# Side-chain replacements in an antibody Fv against a Clostridium acyl carrier protein

The starting design was a 232-residue antibody Fv that could not be placed reliably on its target, an acyl carrier protein from Clostridium. All structures and binding outcomes described here were computed, not measured.

Target: MIDNNTKIGLKKQIKKYLSELMDVNTEDIMDDVDLTEMGATSMVIIQLYVILQEEYGISLDATVDLYKSISLNEIVENIEKTKIDLEDIVG

Starting design: VH: QVQLVQSGAEVKKPGASVKVSCKASGYNFTSHIINWVRQATGQGLEWMGWIFPTYGKAGYAQKFQGRVTMTRNTSISTAYMELSSLRSEDTAVYYCARLSNSGPDNAMDYWGQGTTVTVSS VL: QSVLTQPPSVSAAPGQKVTISCSGSSSKIGRAPISWYQQLPGTAPKLLIYDNDERPSGIPDRFSGSKSGTSATLGITGLQTGDEADYYCGTLLFGGDFYFVFGGGTKLTVL

Co-folded model of the target and the binder:
């Protein structure tokens, strides 16, 4: 289970990745605006999920997110859900 | 205008390595993942892995893990696939293919012409 | 055992219609878009259909695609002898890592 401080840190780190991938300032990344509305392509979303899997071992289903608009807040929620599900499976 | 041009045919002995190149033109090389796919004579398409050109990160099919390395040189818009410890079963045509990034689509929209690699016993 | 299963071969006469099936063995296929590839003899594969039913520029509308649940279908109408080729379905999956999966391929013969 991800605590609130870890969630804040995760969101900040994802913002940093998005700013690099989209070539924008981190303050221009809105938490509750769909990434595509901010100019993200499907490649940005794929690249973000590759980074999250490779660097942190987080398993996400990017196929669903690529078919619909998704915000930063929704990505964080999906990560929290996956972590919880993994702990349940192991338990 | 999008074009992927691969290096020429190779003949190798078992135990050797092969490195195939794939030069991209007509688009921004760093904006698309490059896949590598092979096909033995009379067989289907076999996905080998991908490389993300911006960061140089690659992912490999489990079958090739430990034998394949995918790299790139962004200054010349070129991707590389190196397969080591070659066996006769590695005789195939090797393709590079670009992954699309338009909308939600994740298809291989442009392919190289193929590179025949023959591993003679 | 294949994630995507295709019939090994299909055949039909010139001018007729043929369908080629692509059946997914995993529930993940239900959410994944299917693409179709044509490989003419001695050539590289070419994208025919993406996102289940969309055609790239230059692909005639006699090629069509559909998907229901974990099953996809390529339809070809007005068959021509130049359509003799191998046809592959494929999809990008993500579960721990990105990977691409092809069906086993279907040889189309135009009799």
């Amino acid at each position: 289970m991800i605590d609130n401080n870890t969630k804040i840190g995760l969101k900040k780190q994802i913002k940093k990745y998005l700013s690099e991938l989209m070539d924008v300032n981190t303050e221009d990344i809105m938490d509750d605006v769909d990434l595509t509305e901010m100019g993200a392509t499907s490649m940005v979303i794929i690249q973000l999920y590759v980074i999250l899997q490779e660097e942190y071992g987080i398993s996400l289903d990017a196929t669903v997110d690529l078919y619909k608009s998704i915000s930063l807040n929704e990505i964080v929620e999906n990560i929290e859900k996956t972590k919880i599900d993994l702990e349940d499976i192991v338990g | 205008q999008v074009q992927l041009v691969q290096s020429g045919a190779e003949v190798k002995k078992p135990g050797a390595s092969v490195k195939v190149s794939c030069k991209a033109s007509g688009y921004n090389f760093t904006s698309h993942i490059i896949n590598w796919v092979r096909q033995a004579t009379g067989q289907g398409l076999e996905w080998m892995g991908w490389i993300f050109p911006t960061y140089g990160k690659a992912g490999y099919a489990q079958k090739f893990q430990g034998r394949v390395t995918m790299t790139r040189n962004t200054s010349i818009s070129t991707a590389y696939m190196e397969l080591s410890s070659l066996r006769s079963e590695d005789t195939a045509v090797y393709y590079c293919a670009r992954l699309s990034n338009s909308g939600p689509d994740n298809a291989m929209d442009y392919w190289g012409q193929g590179t025949t690699v023959t591993v003679s016993s | 055992q294949s994630v995507l299963t295709q019939p090994p071969s299909v055949s039909a006469a010139p001018g007729q219609k043929v369908t080629i099936s692509c059946s997914g063995s995993s529930s993940k296929i239900g959410r994944a878009p299917i693409s179709w590839y044509q490989q003419l003899p001695g050539t590289a594969p070419k994208l025919l259909i993406y996102d289940n039913d969309e055609r790239p520029s230059g692909i005639p509308d006699r090629f069509s695609g559909s998907k229901s649940g974990t099953s996809a279908t390529l339809g070809i109408t007005g068959l021509q002898t130049g359509d003799e080729a191998d046809y592959y379905c494929g999809t990008l999956l993500f579960g721990g890592d990105f990977y691409f999966v092809f069906g086993g391929g279907t040889k189309l013969t135009v009799l």

Numbering is sequential along each chain. Residues marked heavy or light belong to the antibody, and all others to the target. Each mutant was compared with the parent, the best design at that point.

## Heavy P104F

Heavy Pro104, in CDR-H3, had no assignable contacts. With phenylalanine there, the mutant was predicted to bind more strongly and became the parent. The ring lay against Thr36, Thr41, Ser42 and Ile45, although release from proline's backbone constraint may have mattered more.

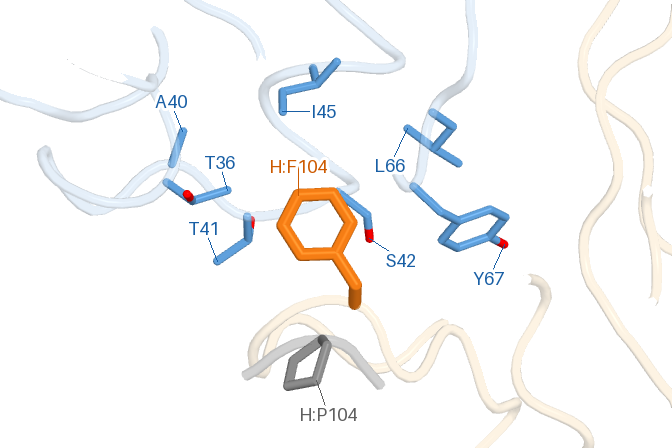
Heavy P104F near Thr41 and Ser42, overlaid on the new pose, with the old side chain gray, the new orange and target residues blue. Only one of the repeated predictions is pictured each time, with dashes for its possible hydrogen bonds; the description keeps to bonds found in a majority of the models.

## Heavy F52M

Heavy Phe52, in CDR-H2, touched Ile46, Gln47 and Val50. Predicted affinity improved, and the replacement was kept. Methionine retained Gln47 and Val50, while light Phe98 gained Val50. A flexible side chain may have eased packing in this parent.

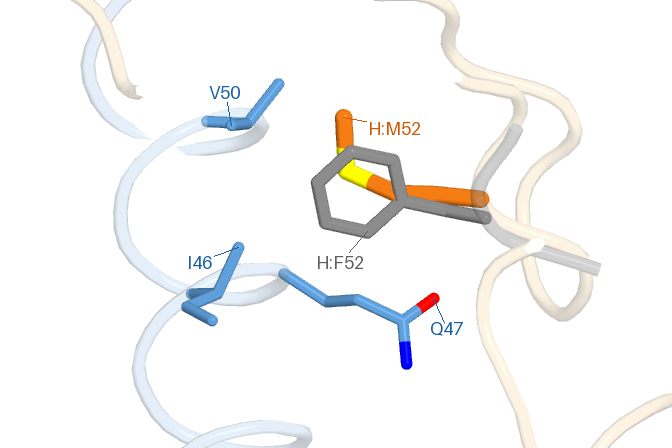
Heavy F52M beside Ile46, Gln47 and Val50.

## Heavy Y55V

Heavy Tyr55 hydrogen-bonded to Glu20 and rested against Leu21 and Ile51. The predicted advantage went to the parent. Valine met Tyr17 and Ile51 in a shifted pose, and heavy Asn101 lost its bond to Thr41. Losing the hydroxyl that engaged Glu20 probably contributed.

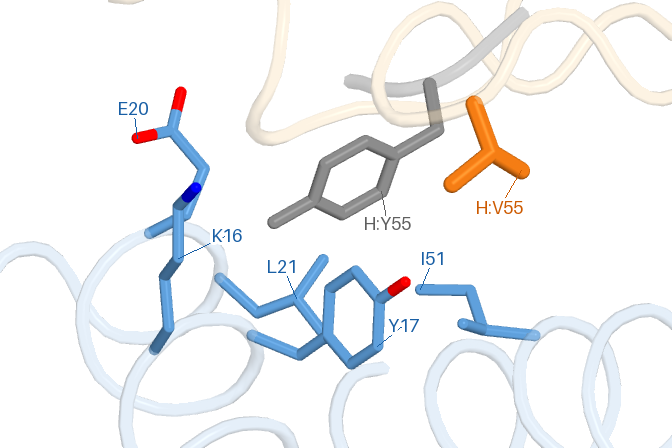
Heavy Y55V with Tyr17, Glu20, Leu21 and Ile51.

## Heavy F104P + light P33L + light F94Y

Heavy Phe104 covered the Thr41 region, light Pro33 touched Tyr67, and light Phe94 met Gln53, Leu60 and Asp61. Adopting these replacements would have left the parent by far the better predicted binder. Heavy Pro104 bonded to Ser42 through its backbone, light Leu33 kept Tyr67, and light Tyr94 kept only Asp61. Reduced packing or a stiffer CDR-H3 could have been responsible.

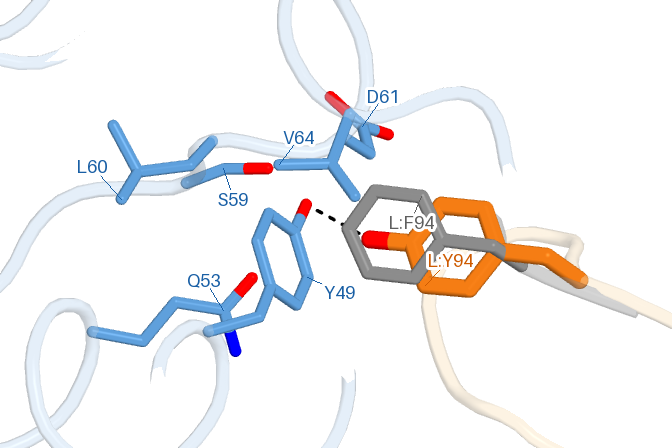
Light F94Y near Gln53, Leu60 and Asp61.

## Heavy L99D + light F94M + light G96S

Heavy Leu99 touched Met43, light Phe94 met Gln53, Leu60 and Asp61, and the light Gly96 backbone bonded to Gln53. The computed effect on binding was highly unfavorable. No reliable pose emerged, so a penalty for placing charge beside Met43 remained conjecture.

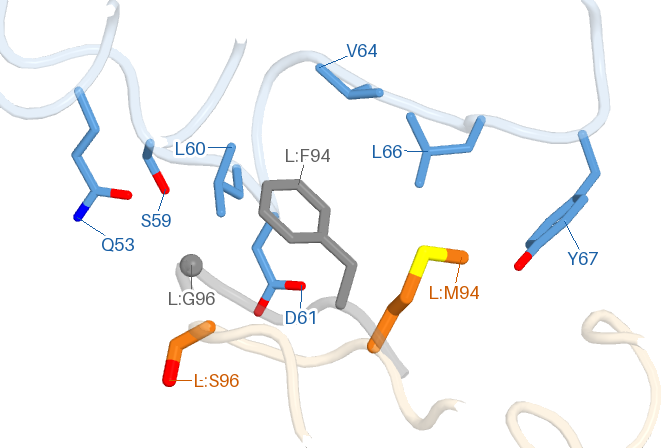
Light F94M + light G96S near Gln53, Leu60 and Asp61.

## Heavy S31I + heavy M52F + heavy F104T

Heavy Ser31 grazed Met43, heavy Met52 contacted Gln47 and Val50, and heavy Phe104 covered the Thr41 region. This mutant was predicted to bind far more weakly than the parent. Heavy Phe52 kept the same partners, but heavy Ile31 and heavy Thr104 made only glancing contacts, and heavy Thr54 lost Leu21. Looser packing was a possible cause, with no single replacement implicated.

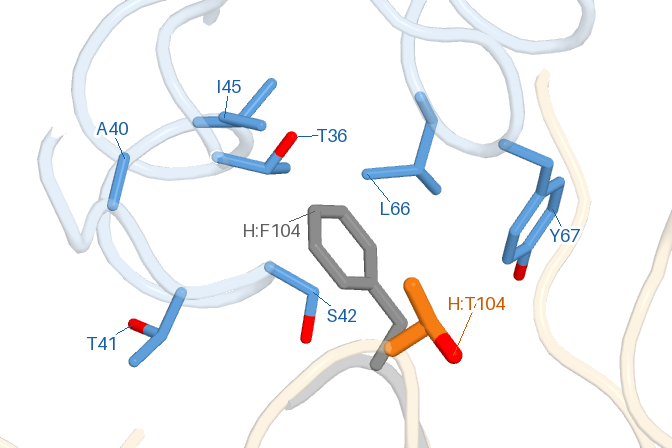
Heavy F104T near Thr41, Ser42 and Tyr67.

## Heavy T54Y + heavy L99F + heavy N106E

Heavy Thr54 touched Leu21, heavy Leu99 touched Met43, and heavy Asn106 hydrogen-bonded to Ser42 and Tyr67. Modelled affinity improved, and this mutant became the parent. In a shifted pose, heavy Tyr54 spread across Tyr17, Glu20, Leu21 and Ile51, taking over the Glu20 bond from heavy Tyr55. Heavy Phe99 stayed on Met43, which heavy Glu106 also reached while bonding to Ser42. The tyrosine's broad coverage plausibly helped, although its share was not isolated.

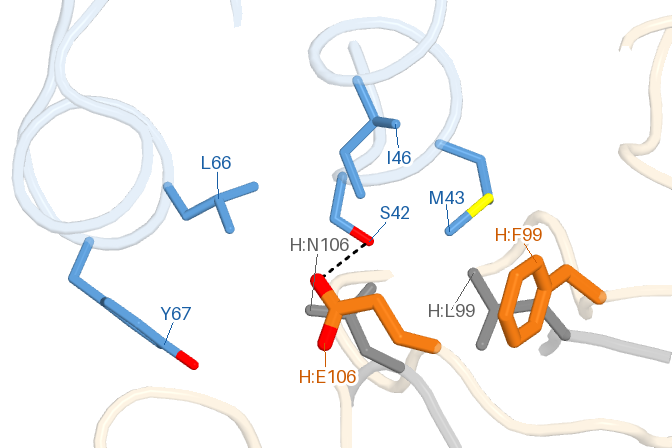
Heavy N106E + heavy L99F around Ser42, Met43 and Tyr67.

## Light F98N

Light Phe98, in CDR-L3, lay against Ile46 and Val50. The predicted binding comparison strongly favored the parent. Asparagine held no stable contact, the pose moved, and heavy Tyr54 lost Tyr17, Leu21 and Ile51. A ring on this hydrophobic patch apparently helped orient the whole Fv.

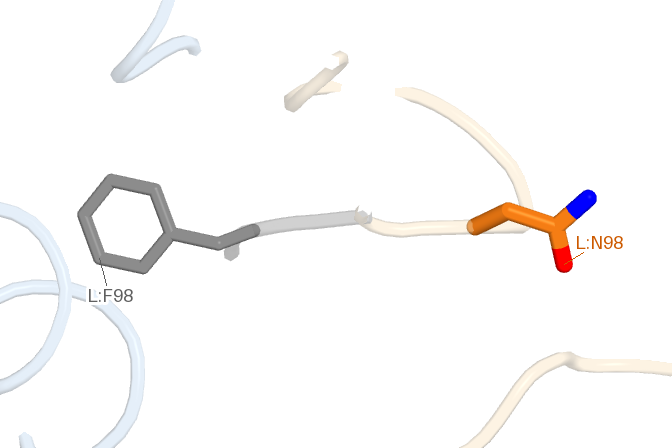
Light F98N, with the parent overlaid on the new pose.

## Heavy S31R + heavy D105N + light F98Y

Heavy Ser31 and heavy Asp105 brushed Gln47 and Ser42 respectively, while light Phe98 contacted Ile46 and Val50. Had these replacements gone ahead, the parent would have been the better predicted binder. Heavy Arg31 bonded to the Glu20 and Leu21 backbone, and heavy Asn105 still brushed Ser42. Light Tyr98 traded Val50 for Leu66, and heavy Trp50 also left Val50, whose reduced coverage may have outweighed the new bonds.

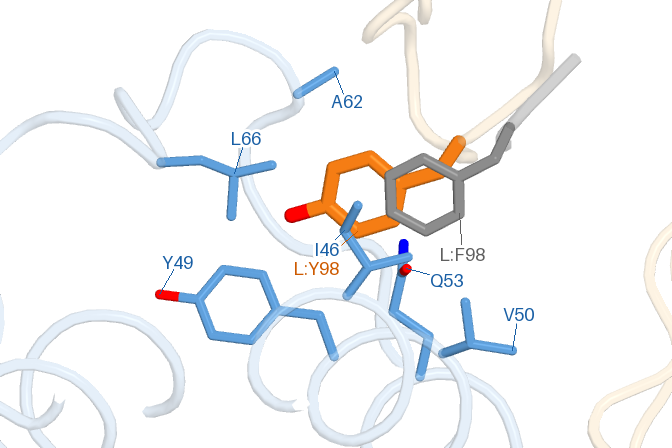
Light F98Y with Ile46, Val50 and Leu66.

## Heavy S100G

Heavy Ser100 made only marginal contact with Met43. The predicted effect on binding was about neutral, and the parent was retained. Glycine was similarly peripheral, suggesting that the serine side chain contributed little.

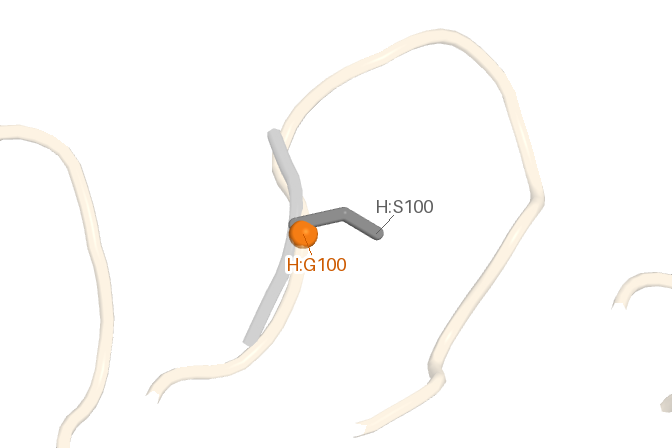
Close-up of heavy S100G.

## Heavy I33Y + heavy M52H + heavy K57F

Heavy Ile33 contacted Met43 and Gln47, and heavy Met52 contacted Gln47, Val50 and Ile51. Heavy Lys57 lay along Val50 and formed a salt bridge with Glu54. The mutant was predicted to bind far more weakly. It could not be placed reliably, leaving crowding near Gln47 and loss of charge pairing as untested explanations.

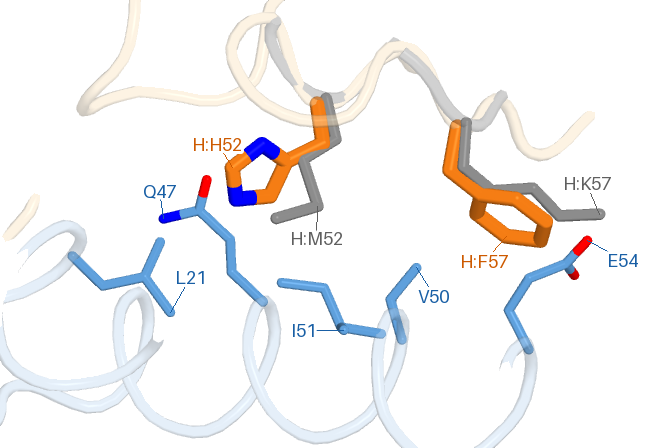
Heavy K57F + heavy M52H, overlaid on the parent's pose near Gln47, Val50 and Glu54.

## Heavy Y54G + heavy S100E + heavy G103H

Heavy Tyr54 bonded to Glu20 amid Tyr17, Leu21 and Ile51, heavy Ser100 grazed Met43, and the heavy Gly103 backbone bonded to Ser42. Predicted affinity diminished relative to the parent. Heavy Gly54 made no lasting contact, heavy Glu100 remained peripheral, and heavy His103 merely skimmed Thr41. Losing the ring, the Ser42 bonds or both probably accounted for the decline.

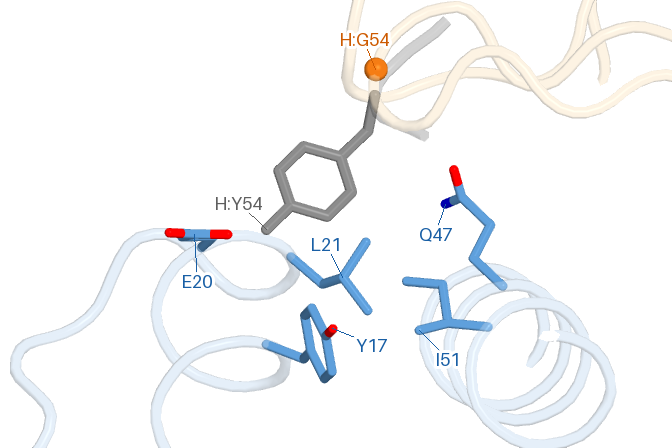
Heavy Y54G with Tyr17, Glu20, Leu21 and Ile51.

## Heavy I33T + heavy Y54K + heavy G103E

Heavy Ile33 sat against Met43 and Gln47, heavy Tyr54 covered the Glu20 patch, and heavy Gly103 bonded to Ser42. The parent held a large advantage in predicted binding. Heavy Lys54 engaged only Glu20, while heavy Thr33 and heavy Glu103 made faint contacts. Heavy Tyr55 moved from Glu54 and Glu55 to Glu20 and Leu21. Lost hydrophobic coverage and Ser42 bonding likely both contributed.

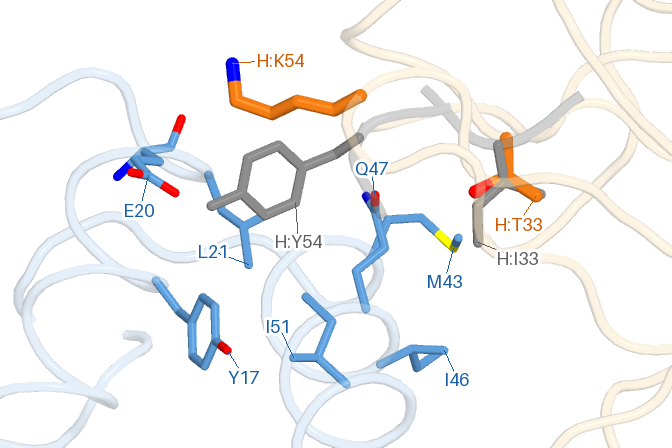
Heavy Y54K + heavy I33T near Glu20, Met43 and Gln47.

## Heavy F104G

Heavy Phe104 now touched Thr36, Thr41 and Ser42. Adopting glycine would have roughly matched the parent's predicted binding, and the parent was kept. Glycine had no persistent contact, but heavy Asp105 gained packing with Thr41 and bonds to Ser42. The ring thus seemed dispensable here, perhaps because its neighbor compensated.

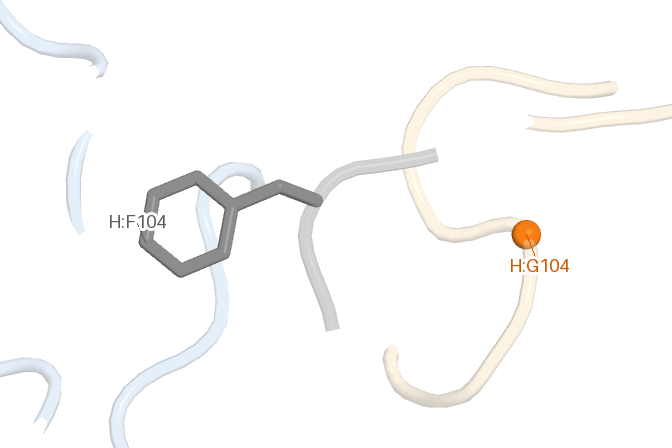
Heavy F104G, with the parent overlaid on the new pose.

## Heavy S31T + heavy M52F + heavy Y55V

Heavy Ser31 grazed Gln47, and heavy Met52 contacted Gln47, Val50 and Ile51. Heavy Tyr55 lay against Ile51, Glu54 and Glu55, bonding to the last. This mutant was predicted to bind more strongly and became the parent. Heavy Thr31 reached Leu21, and its backbone and that of heavy Ile33 bonded to Gln47. Heavy Phe52 and heavy Val55 preserved their predecessors' packing, although heavy Lys57 lost its salt bridge. Valine may have been tolerated this time because heavy Tyr54 now engaged Glu20.

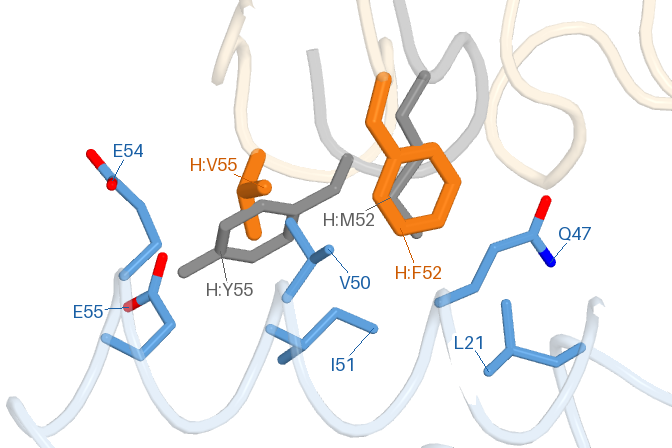
Heavy Y55V + heavy M52F along Gln47, Val50, Ile51, Glu54 and Glu55.

## Heavy N101W + heavy D105N + light P33Y

Heavy Asn101 bonded to Leu21 and Thr41 and touched Met43 and Val44. Heavy Asp105 bonded to Ser42 and Met43, and light Pro33 brushed Tyr67. The predicted effect on binding was strongly unfavorable. Heavy Trp101 lay against Leu21 and Met22 without hydrogen bonds, heavy Asn105 held only Ser42, and light Tyr33 rested on Tyr67. The added bulk apparently could not make up for the disrupted polar network.

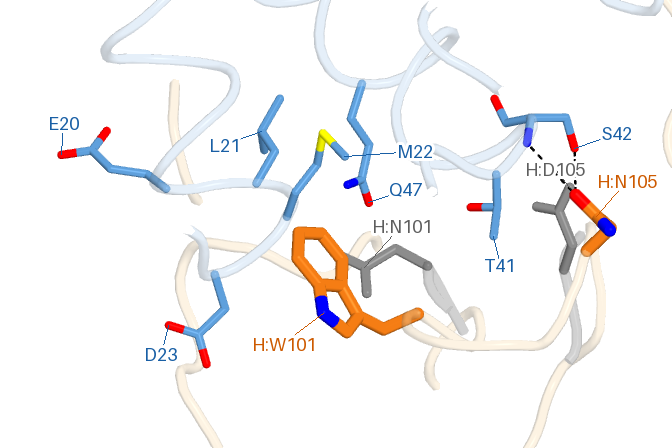
Heavy N101W + heavy D105N near Leu21, Met22, Thr41 and Ser42.

## The best design and what the target favors

The best design was the heavy S31T + M52F + Y55V mutant, which had a confidently modelled interface and far better predicted binding than the start. Its net replacements were heavy S31T + T54Y + Y55V + L99F + P104F + N106E.

Best design: VH: QVQLVQSGAEVKKPGASVKVSCKASGYNFTTHIINWVRQATGQGLEWMGWIFPYVGKAGYAQKFQGRVTMTRNTSISTAYMELSSLRSEDTAVYYCARFSNSGFDEAMDYWGQGTTVTVSS VL: QSVLTQPPSVSAAPGQKVTISCSGSSSKIGRAPISWYQQLPGTAPKLLIYDNDERPSGIPDRFSGSKSGTSATLGITGLQTGDEADYYCGTLLFGGDFYFVFGGGTKLTVL

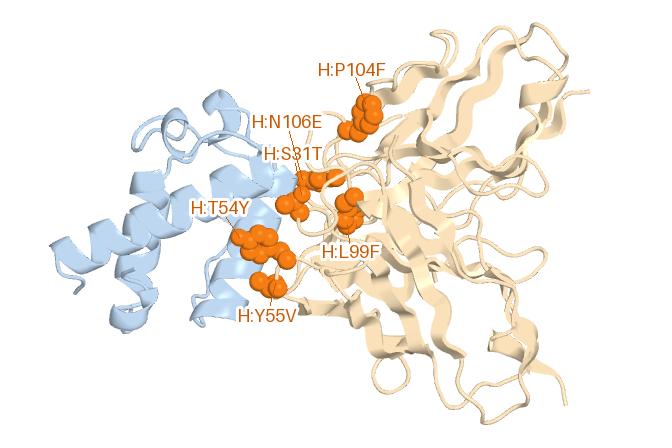
The whole complex, with the target pale blue, the binder pale orange and side chains that differ from the start as orange spheres.

The predictions favored hydrophobic and aromatic cover along the helix spanning Met43 to Ile51. Heavy Phe99 met Met43, heavy Ile33, Trp50 and Phe52 together covered Gln47, Val50 and Ile51, and light Phe94 and Phe98 converged on Ile46. Light Phe98 had the clearest individual support. Nearby, the favored arrangement paired a hydrogen-bonding ring, heavy Tyr54, with Tyr17 and Glu20, and compact heavy Thr31 with Leu21.

Around Thr41 and Ser42, the predictions instead favored hydrogen-bonding residues: heavy Asn101, Asp105 and Glu106. Heavy positions 100 and 104 tolerated glycine, while the choice at heavy 52 and 55 appeared to depend on their neighbors.

The predictions argued against a small polar residue at light 98 and against leaving the Glu20 side chain without a partner. More tentatively, because the evidence came from combined replacements, they disfavored charge at heavy 99, bulk at heavy 101 or 103, and removal of the ring at heavy 54.